# Mutating a minibinder against a membrane-anchored ubiquitin-fold protein

The surface this binder covers has two parts: a sheet with adjoining loops, where hydrophobic side chains lie among charged ones, and a C-terminal helix rich in tryptophan and leucine. Both belong to the target, a membrane-anchored ubiquitin-fold protein from a flowering plant. The binder is a helical minibinder of 94 residues.

Target sequence: MSAAQDQLEIKFRLIDGTDIGPKSFSAATSVATLKENILAQWPKEKDNGPRTVKDVKLISAGRILENNRTVAECRSPLCDIPGGVTTMHVVVQPPAQEKDKDWWLLTILKLVK

Starting binder: SEEEESEEEEREEEAVRLYKIMLESLMKRSFRREAEEIKREARKEGKSEKELKRELLRLAIRHMRLNKRLKRAIEQRAFEGKSFDEFMEEHMNQ

The two are predicted to dock like this:
Amino acid sequence: MSAAQDQLEIKFRLIDGTDIGPKSFSAATSVATLKENILAQWPKEKDNGPRTVKDVKLISAGRILENNRTVAECRSPLCDIPGGVTTMHVVVQPPAQEKDKDWWLLTILKLVK
Amino acid sequence: SEEEESEEEEREEEAVRLYKIMLESLMKRSFRREAEEIKREARKEGKSEKELKRELLRLAIRHMRLNKRLKRAIEQRAFEGKSFDEFMEEHMNQ
Repeated sequence: MSAAQDQLEIKFRLIDGTDIGPKSFSAATSVATLKENILAQWPKEKDNGPRTVKDVKLISAGRILENNRTVAECRSPLCDIPGGVTTMHVVVQPPAQEKDKDWWLLTILKLVK
Repeated sequence: SEEEESEEEEREEEAVRLYKIMLESLMKRSFRREAEEIKREARKEGKSEKELKRELLRLAIRHMRLNKRLKRAIEQRAFEGKSFDEFMEEHMNQ
């Protein structure tokens, strides 16, 4: 383990499967700063981007990352591959209300007609 | 303490909700992509409309069943300690 400056390559995967990054961050970078980067780099061609840090959830290795933690504090030894790119999943504003429709059943019924 | 256990349970429940959102999006995209492949091959081979619909129906049923199974696995916390991608890779081949 080096005492030198730690840098991580982080890729942010959006809900539609596209990515922001990869981009290099210091291990001392806060999760809130990661979210601010996501806001700033949100693709302009996409509608419904997050407006504030509160609209963004980041998930890494099955855990939701807390804003006031650093990347170092969120790092998992099992998920950190030396020289690799860490993927964090981004979820923006969970649906406020879920409709009671079964998308799959509706799709199947259209095919049976 | 009970307060720490309650906060951890709330985080786990939110993770379950977020994984279900990610799963739903991925499964719909996968279905759409595979359905387009089936349509392209049907046009190329001159398959009847009836045969095409049968193939698409099988695909839709398979995806619906897989989505339901994966939702259950998520509810049982099968994703713990894994990235979403690792979780999906382990369960897509079943």

All structures and effects on binding here are a prediction model's estimates, and none has been measured. Each mutant is made from, and compared with, the parent sequence, meaning the best design up to that point.

## 1. M64->Y

Q: Is the M64->Y mutant a predicted improvement or a regression from the parent sequence?

A: An improvement, and it is carried forward. In the binder's second helix, M64 lies against target W104 and I108. Tyrosine keeps those contacts and also reaches target L105, so its broad ring probably covers this hydrophobic helix more fully.

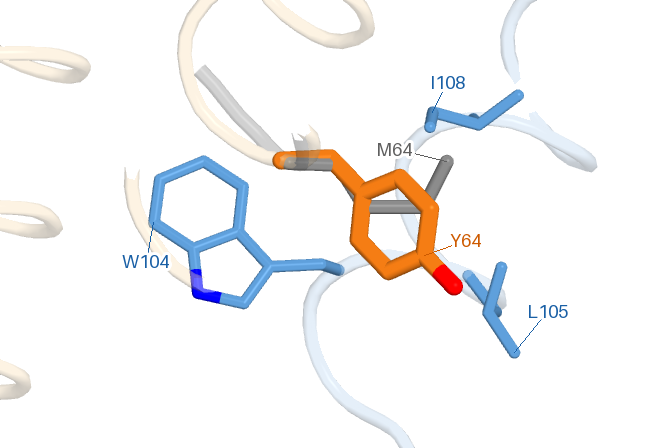
M64->Y beside target W104, L105 and I108, with the old side chain gray, the new one orange and target residues blue. Dashes in these pictures mark polar contacts in a single prediction; only those that persist from model to model count as bonds in the text.

## 2. R29->F and D85->S

Q: In short, what is the expected effect of R29->F with D85->S?

A: Binding is expected to diminish greatly. Binder R29, in the first helix, hydrogen-bonds to the backbone of target I15 and D16, while binder D85, in the third, forms a salt bridge with target R13. Phenylalanine's ring cannot donate such bonds and serine has no charge. However, the mutant cannot be placed reliably on the target, and neither mutation can be blamed alone.

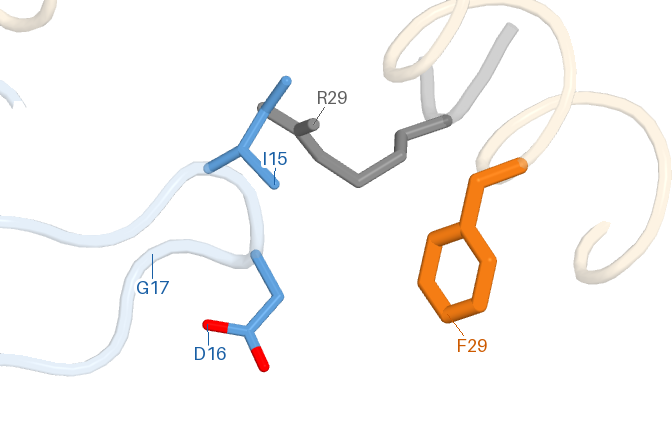
R29->F with target I15, D16 and G17.

## 3. F31->M

Q: Does F31->M leave predicted binding intact?

A: No, it impairs it severely. In the binder's first helix, F31 rests against target W103, W104 and T107. Methionine loses W103, and contacts elsewhere with target V91, L105 and I108 are also lost. A flat aromatic ring seems to suit these tryptophans better than a flexible chain.

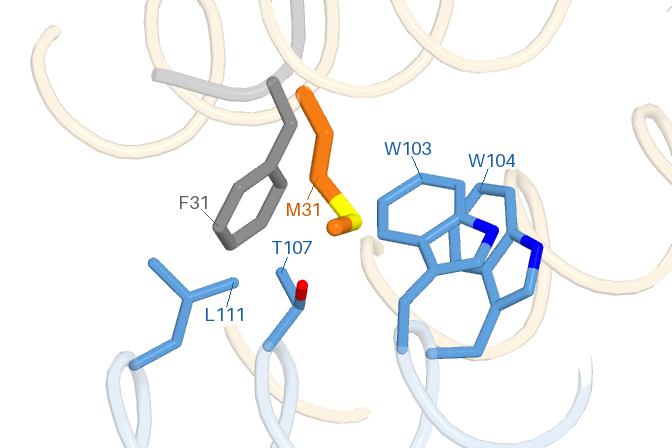
F31->M with target W103, W104, T107 and L111.

## 4. L57->F

Q: Which prediction fits L57->F: beneficial, detrimental or neutral?

A: Neutral, so the parent sequence stays. From the binder's second helix, either side chain meets target I108, L111 and V112, so the extra bulk finds no new partner. The salt bridge from binder E14 to target K57 disappears without evident cost.

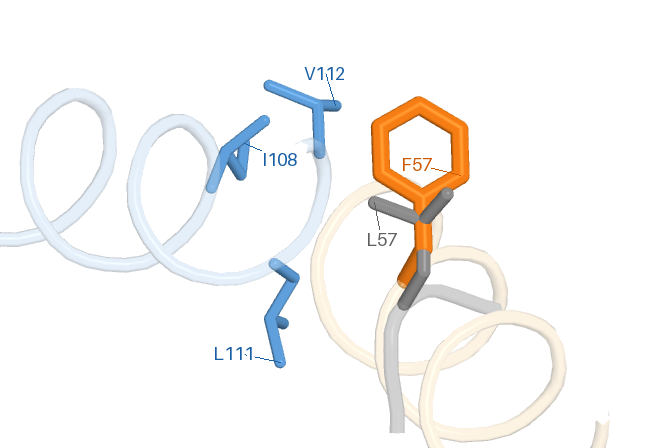
L57->F with target I108, L111 and V112.

## 5. M27->L

Q: True or false: M27->L would impair recognition of the target.

A: False; predicted recognition stays steady, and the mutation is not kept. Both residues touch target W104 from the binder's first helix, suggesting that either hydrophobic chain serves. Binder E14 again loses its bridge to target K57.

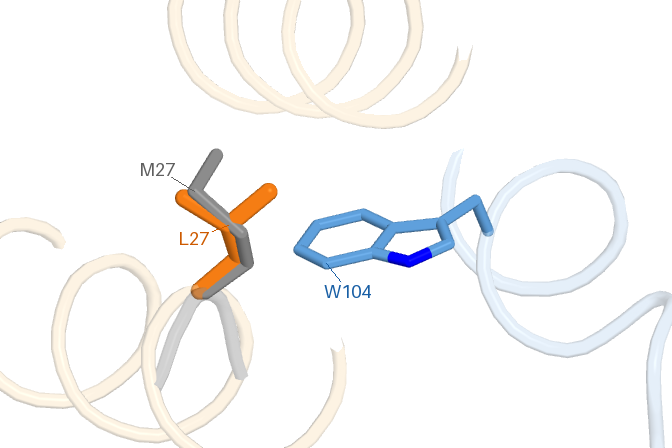
M27->L with target W104.

## 6. H63->W

Q: In modelled binding, is H63->W an improvement or a regression?

A: Neither; it performs on par, and histidine stays. This position in the binder's second helix contacts target W104 before and after, and the larger ring reaches nothing further.

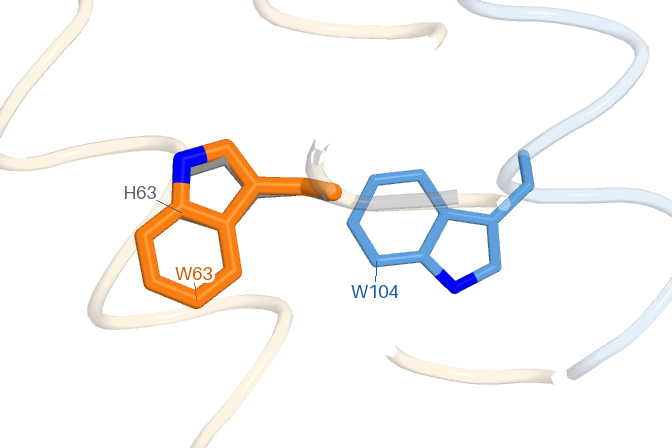
H63->W with target W104.

## 7. E75->P

Q: What is E75->P expected to do to binding?

A: It is expected to diminish binding sharply. Neither residue makes a lasting target contact, but the position is in the binder's second helix, and proline lacks the backbone NH that helices rely on. A distorted helix is a plausible cause, and might also explain the lost backbone hydrogen bond between binder K82 and target G62.

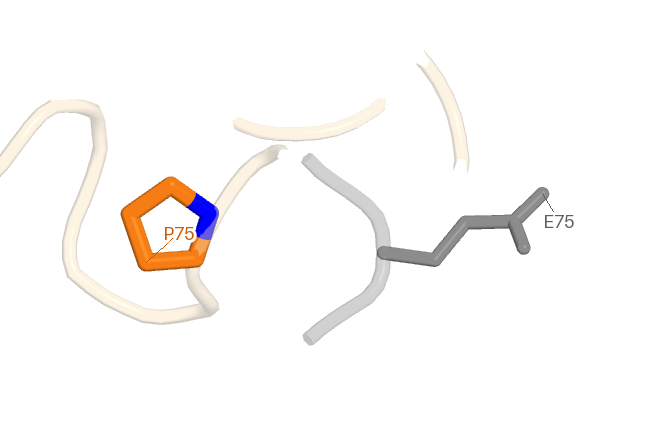
E75->P, with the old binder laid onto the new pose and no target residue near enough to draw.

## 8. M22->W and D85->G

Q: Is binding predicted to stay intact after M22->W with D85->G?

A: No, it is badly impaired. In the binder's first helix, M22 nestles against target I15, H89 and V91. Tryptophan adds target R13 and L14, but binder I21 loses target I15, and glycine gives up the salt bridge to target R13. Crowding, the missing charge or a loosened third helix could each contribute.

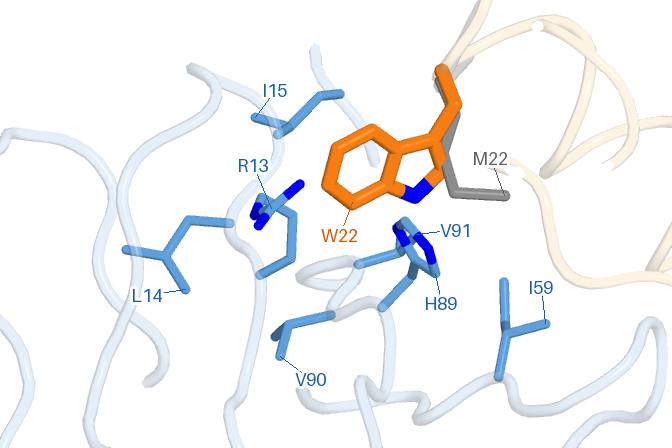
M22->W among target residues including R13, I15, H89 and V91.

## 9. E24->D

Q: Choose a predicted label for E24->D: beneficial, detrimental or neutral.

A: Neutral, and it is not adopted. Binder E24, in the first helix, hydrogen-bonds to target W104. The shorter aspartate loses that bond and sits near the like charge of target D100, while binder M27 leaves target W104. These changes look unfavorable, so the contacts do not explain the tolerance.

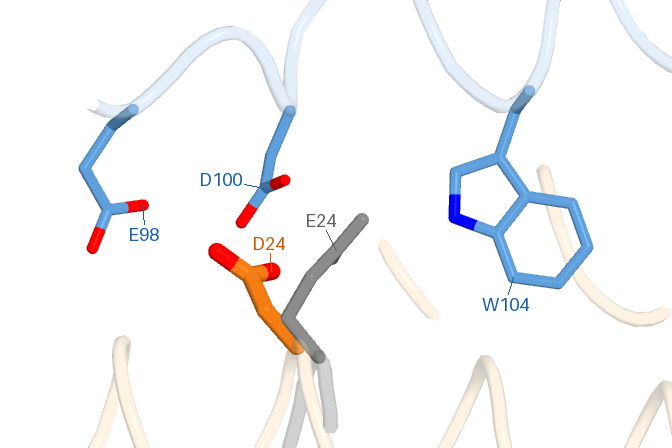
E24->D with target E98, D100 and W104.

## 10. S25->Q and K82->A

Q: True or false: S25->Q with K82->A would impair recognition.

A: True; predicted recognition is greatly impaired. Binder S25, in the first helix, hydrogen-bonds to the backbone of target I15, whereas glutamine only touches that residue. In a binder loop, A82 retains the backbone bond that K82 makes to target G62. This suggests a need for the short serine, though no mutant isolates it.

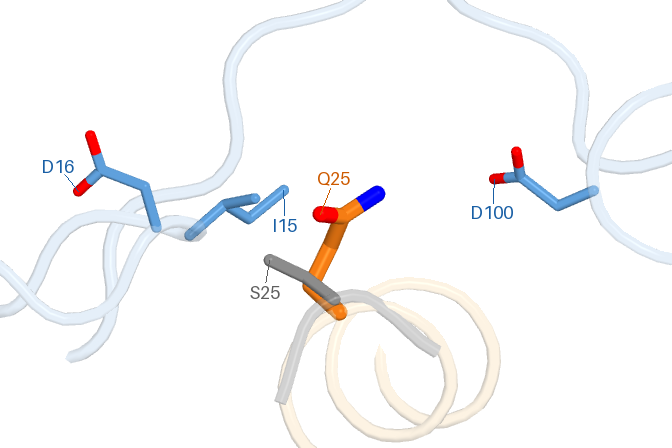
S25->Q with target I15, D16 and D100.

## 11. E24->D and I61->L

Q: Is E24->D with I61->L a computed improvement or a regression?

A: Neither; it is on par, and the parent sequence stands. Aspartate again trades the bond to target W104 for a place near target D100, and binder M27 again loses its contact. In the binder's second helix, leucine meets target I108 as isoleucine does, consistent with a conservative swap.

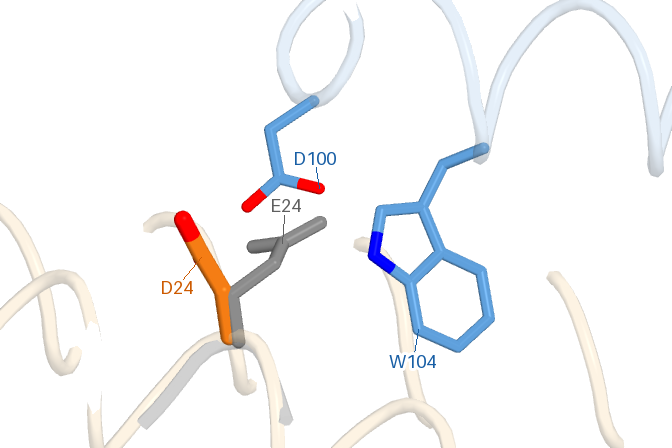
E24->D with target D100 and W104.

## 12. E14->Q

Q: Briefly, how is E14->Q expected to affect binding?

A: It is expected to diminish binding. In the binder's first helix, glutamine still touches target I64 but cannot form the salt bridge to target K57. Negative charge may help here, although mutants 4 and 5 lose that bridge harmlessly, so the bridge alone is an incomplete explanation.

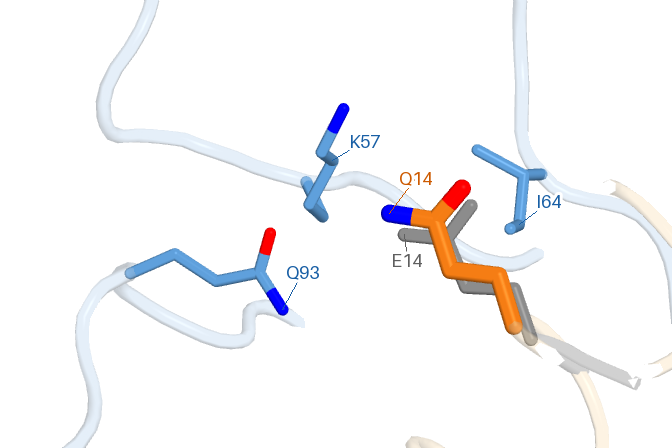
E14->Q with target K57, I64 and Q93.

## 13. F84->V

Q: Does F84->V leave modelled binding intact?

A: No, it impairs it greatly. In the binder's third helix, valine keeps the contact with target H89 and adds a backbone hydrogen bond to it. Binder M22 and K28 gain contacts, while binder Y19 loses its bond to the backbone of target G62. This does not readily explain so large a drop; perhaps phenylalanine supports the binder's own fold.

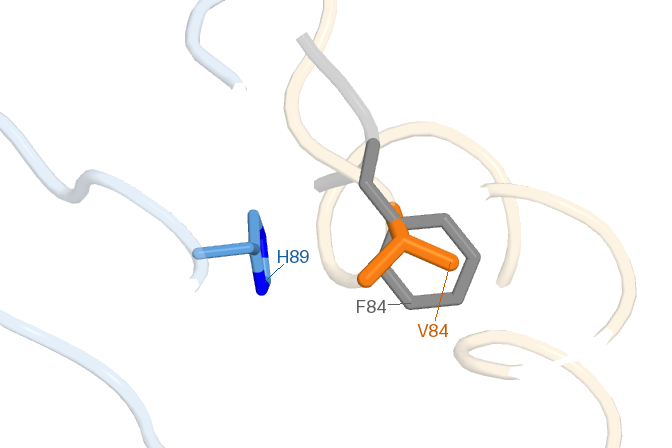
F84->V with target H89.

## 14. K28->R

Q: Is K28->R predicted to be beneficial, detrimental or neutral?

A: Beneficial, and it joins M64->Y in the parent sequence. Binder K28, in the first helix, forms a salt bridge with target D100 and leans on target W103. Arginine keeps both, hydrogen-bonds to the D100 backbone and reaches target W104. Its flat guanidinium group probably suits a site that combines hydrogen-bond acceptors with aromatic rings.

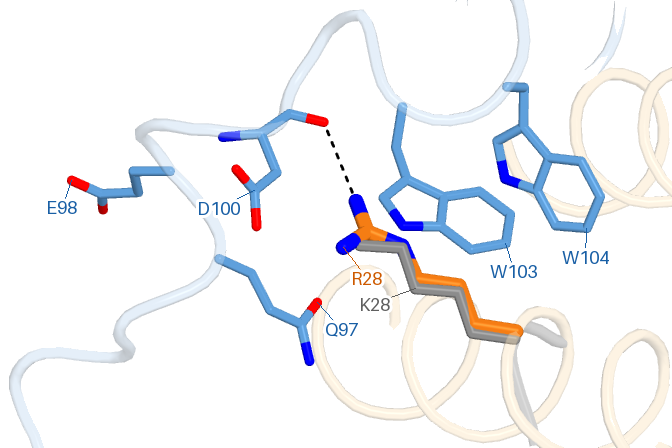
K28->R with target Q97, E98, D100, W103 and W104.

## 15. E14->K and Y19->F

Q: True or false: E14->K with Y19->F would impair recognition.

A: True; predicted recognition is severely impaired. In the parent's first helix, E14 touches target I64, and Y19 lies against target G62 and hydrogen-bonds to its backbone. The mutant has no dependable modelled position. Lysine may be repelled by target K57, and phenylalanine lacks the bonding hydroxyl, but their effects cannot be separated.

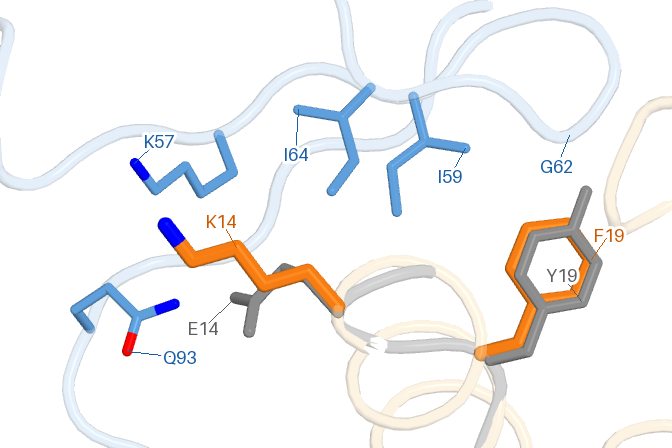
E14->K and Y19->F with target K57, I59, G62, I64 and Q93.

## 16. A15->L and F31->Y

Q: For predicted binding, is A15->L with F31->Y an improvement or a regression?

A: An improvement, and both first-helix mutations are kept. Leucine retains alanine's contact with target I64 and extends to target G62. Tyrosine preserves the ring's contacts with target W103, W104 and T107. Either mutation could supply the gain, which comes although binder Y19 and K82 lose contacts with target G62 and binder R28 loses its salt bridge to target D100.

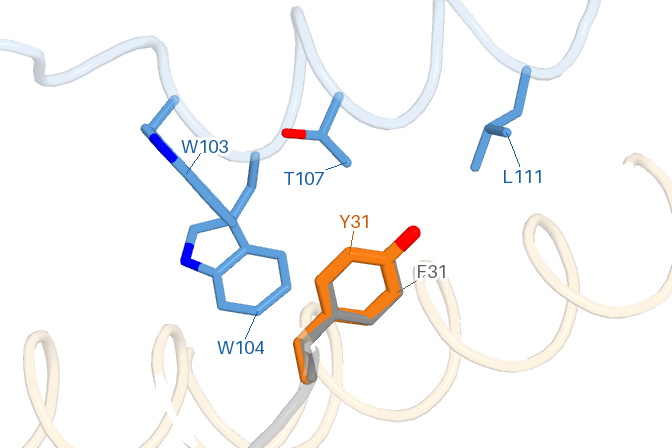
F31->Y with target W103, W104, T107 and L111.

## 17. R28->N

Q: What effect on binding is expected from R28->N?

A: Binding is expected to diminish, so arginine stays. Binder R28 hydrogen-bonds to the backbone of target Q97 and D100 and lies along target W103 and W104. Asparagine keeps only W103, presumably because it is too short to span the site. Binder F84 regains contact with target H89, which does not make up the loss.

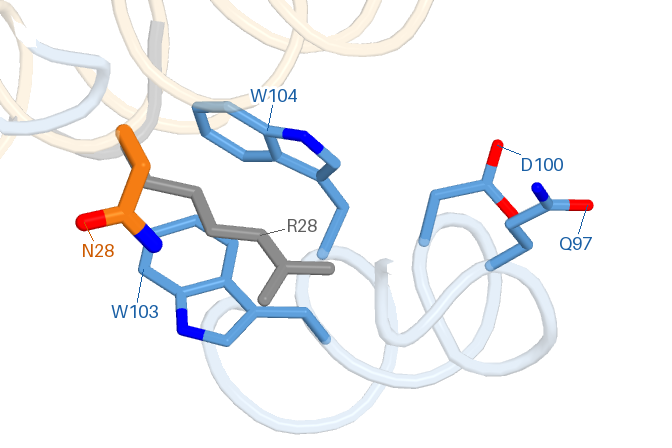
R28->N with target Q97, D100, W103 and W104.

## What this target wants

The best design carries A15->L, K28->R, F31->Y and M64->Y. It is predicted to bind far better than the starting binder, and its interface is modelled with confidence.

Final binder: SEEEESEEEEREEELVRLYKIMLESLMRRSYRREAEEIKREARKEGKSEKELKRELLRLAIRHYRLNKRLKRAIEQRAFEGKSFDEFMEEHMNQ

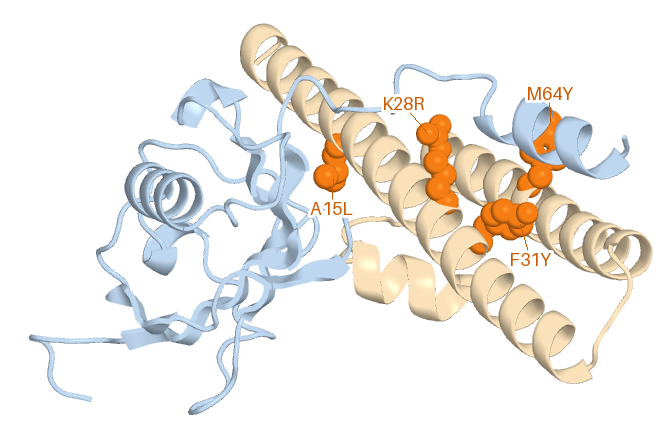
The final complex, with the target pale blue, the binder pale orange and side chains that differ from the start as orange spheres.

Around the target's helix, centered on W104, the predictions favor aromatic rings at binder positions 31 and 64, and an arginine at 28 that reaches both the tryptophans and the preceding loop. Hydrophobic binder residues 56 and 57 cover the far end of that helix. The swaps tried at binder positions 24, 27, 57, 61 and 63 make little difference.

On the target's sheet and loops, the favored design lays binder L15, L18, I21 and M22 over target I15, I59, I64 and V91. Binder S25 and R29 hydrogen-bond to the backbone around target I15, binder D85 now bonds to target H89, and glutamate is preferred to glutamine at binder position 14.

The predictions disfavor removing the ring at binder position 31 or 84, shortening 28 to asparagine, and putting proline at 75. Less certainly, because these mutations come in pairs, they also disfavor extra bulk at 22 or 25, a positive charge at 14, and loss of the hydroxyl at 19 or the charges at 29 and 85.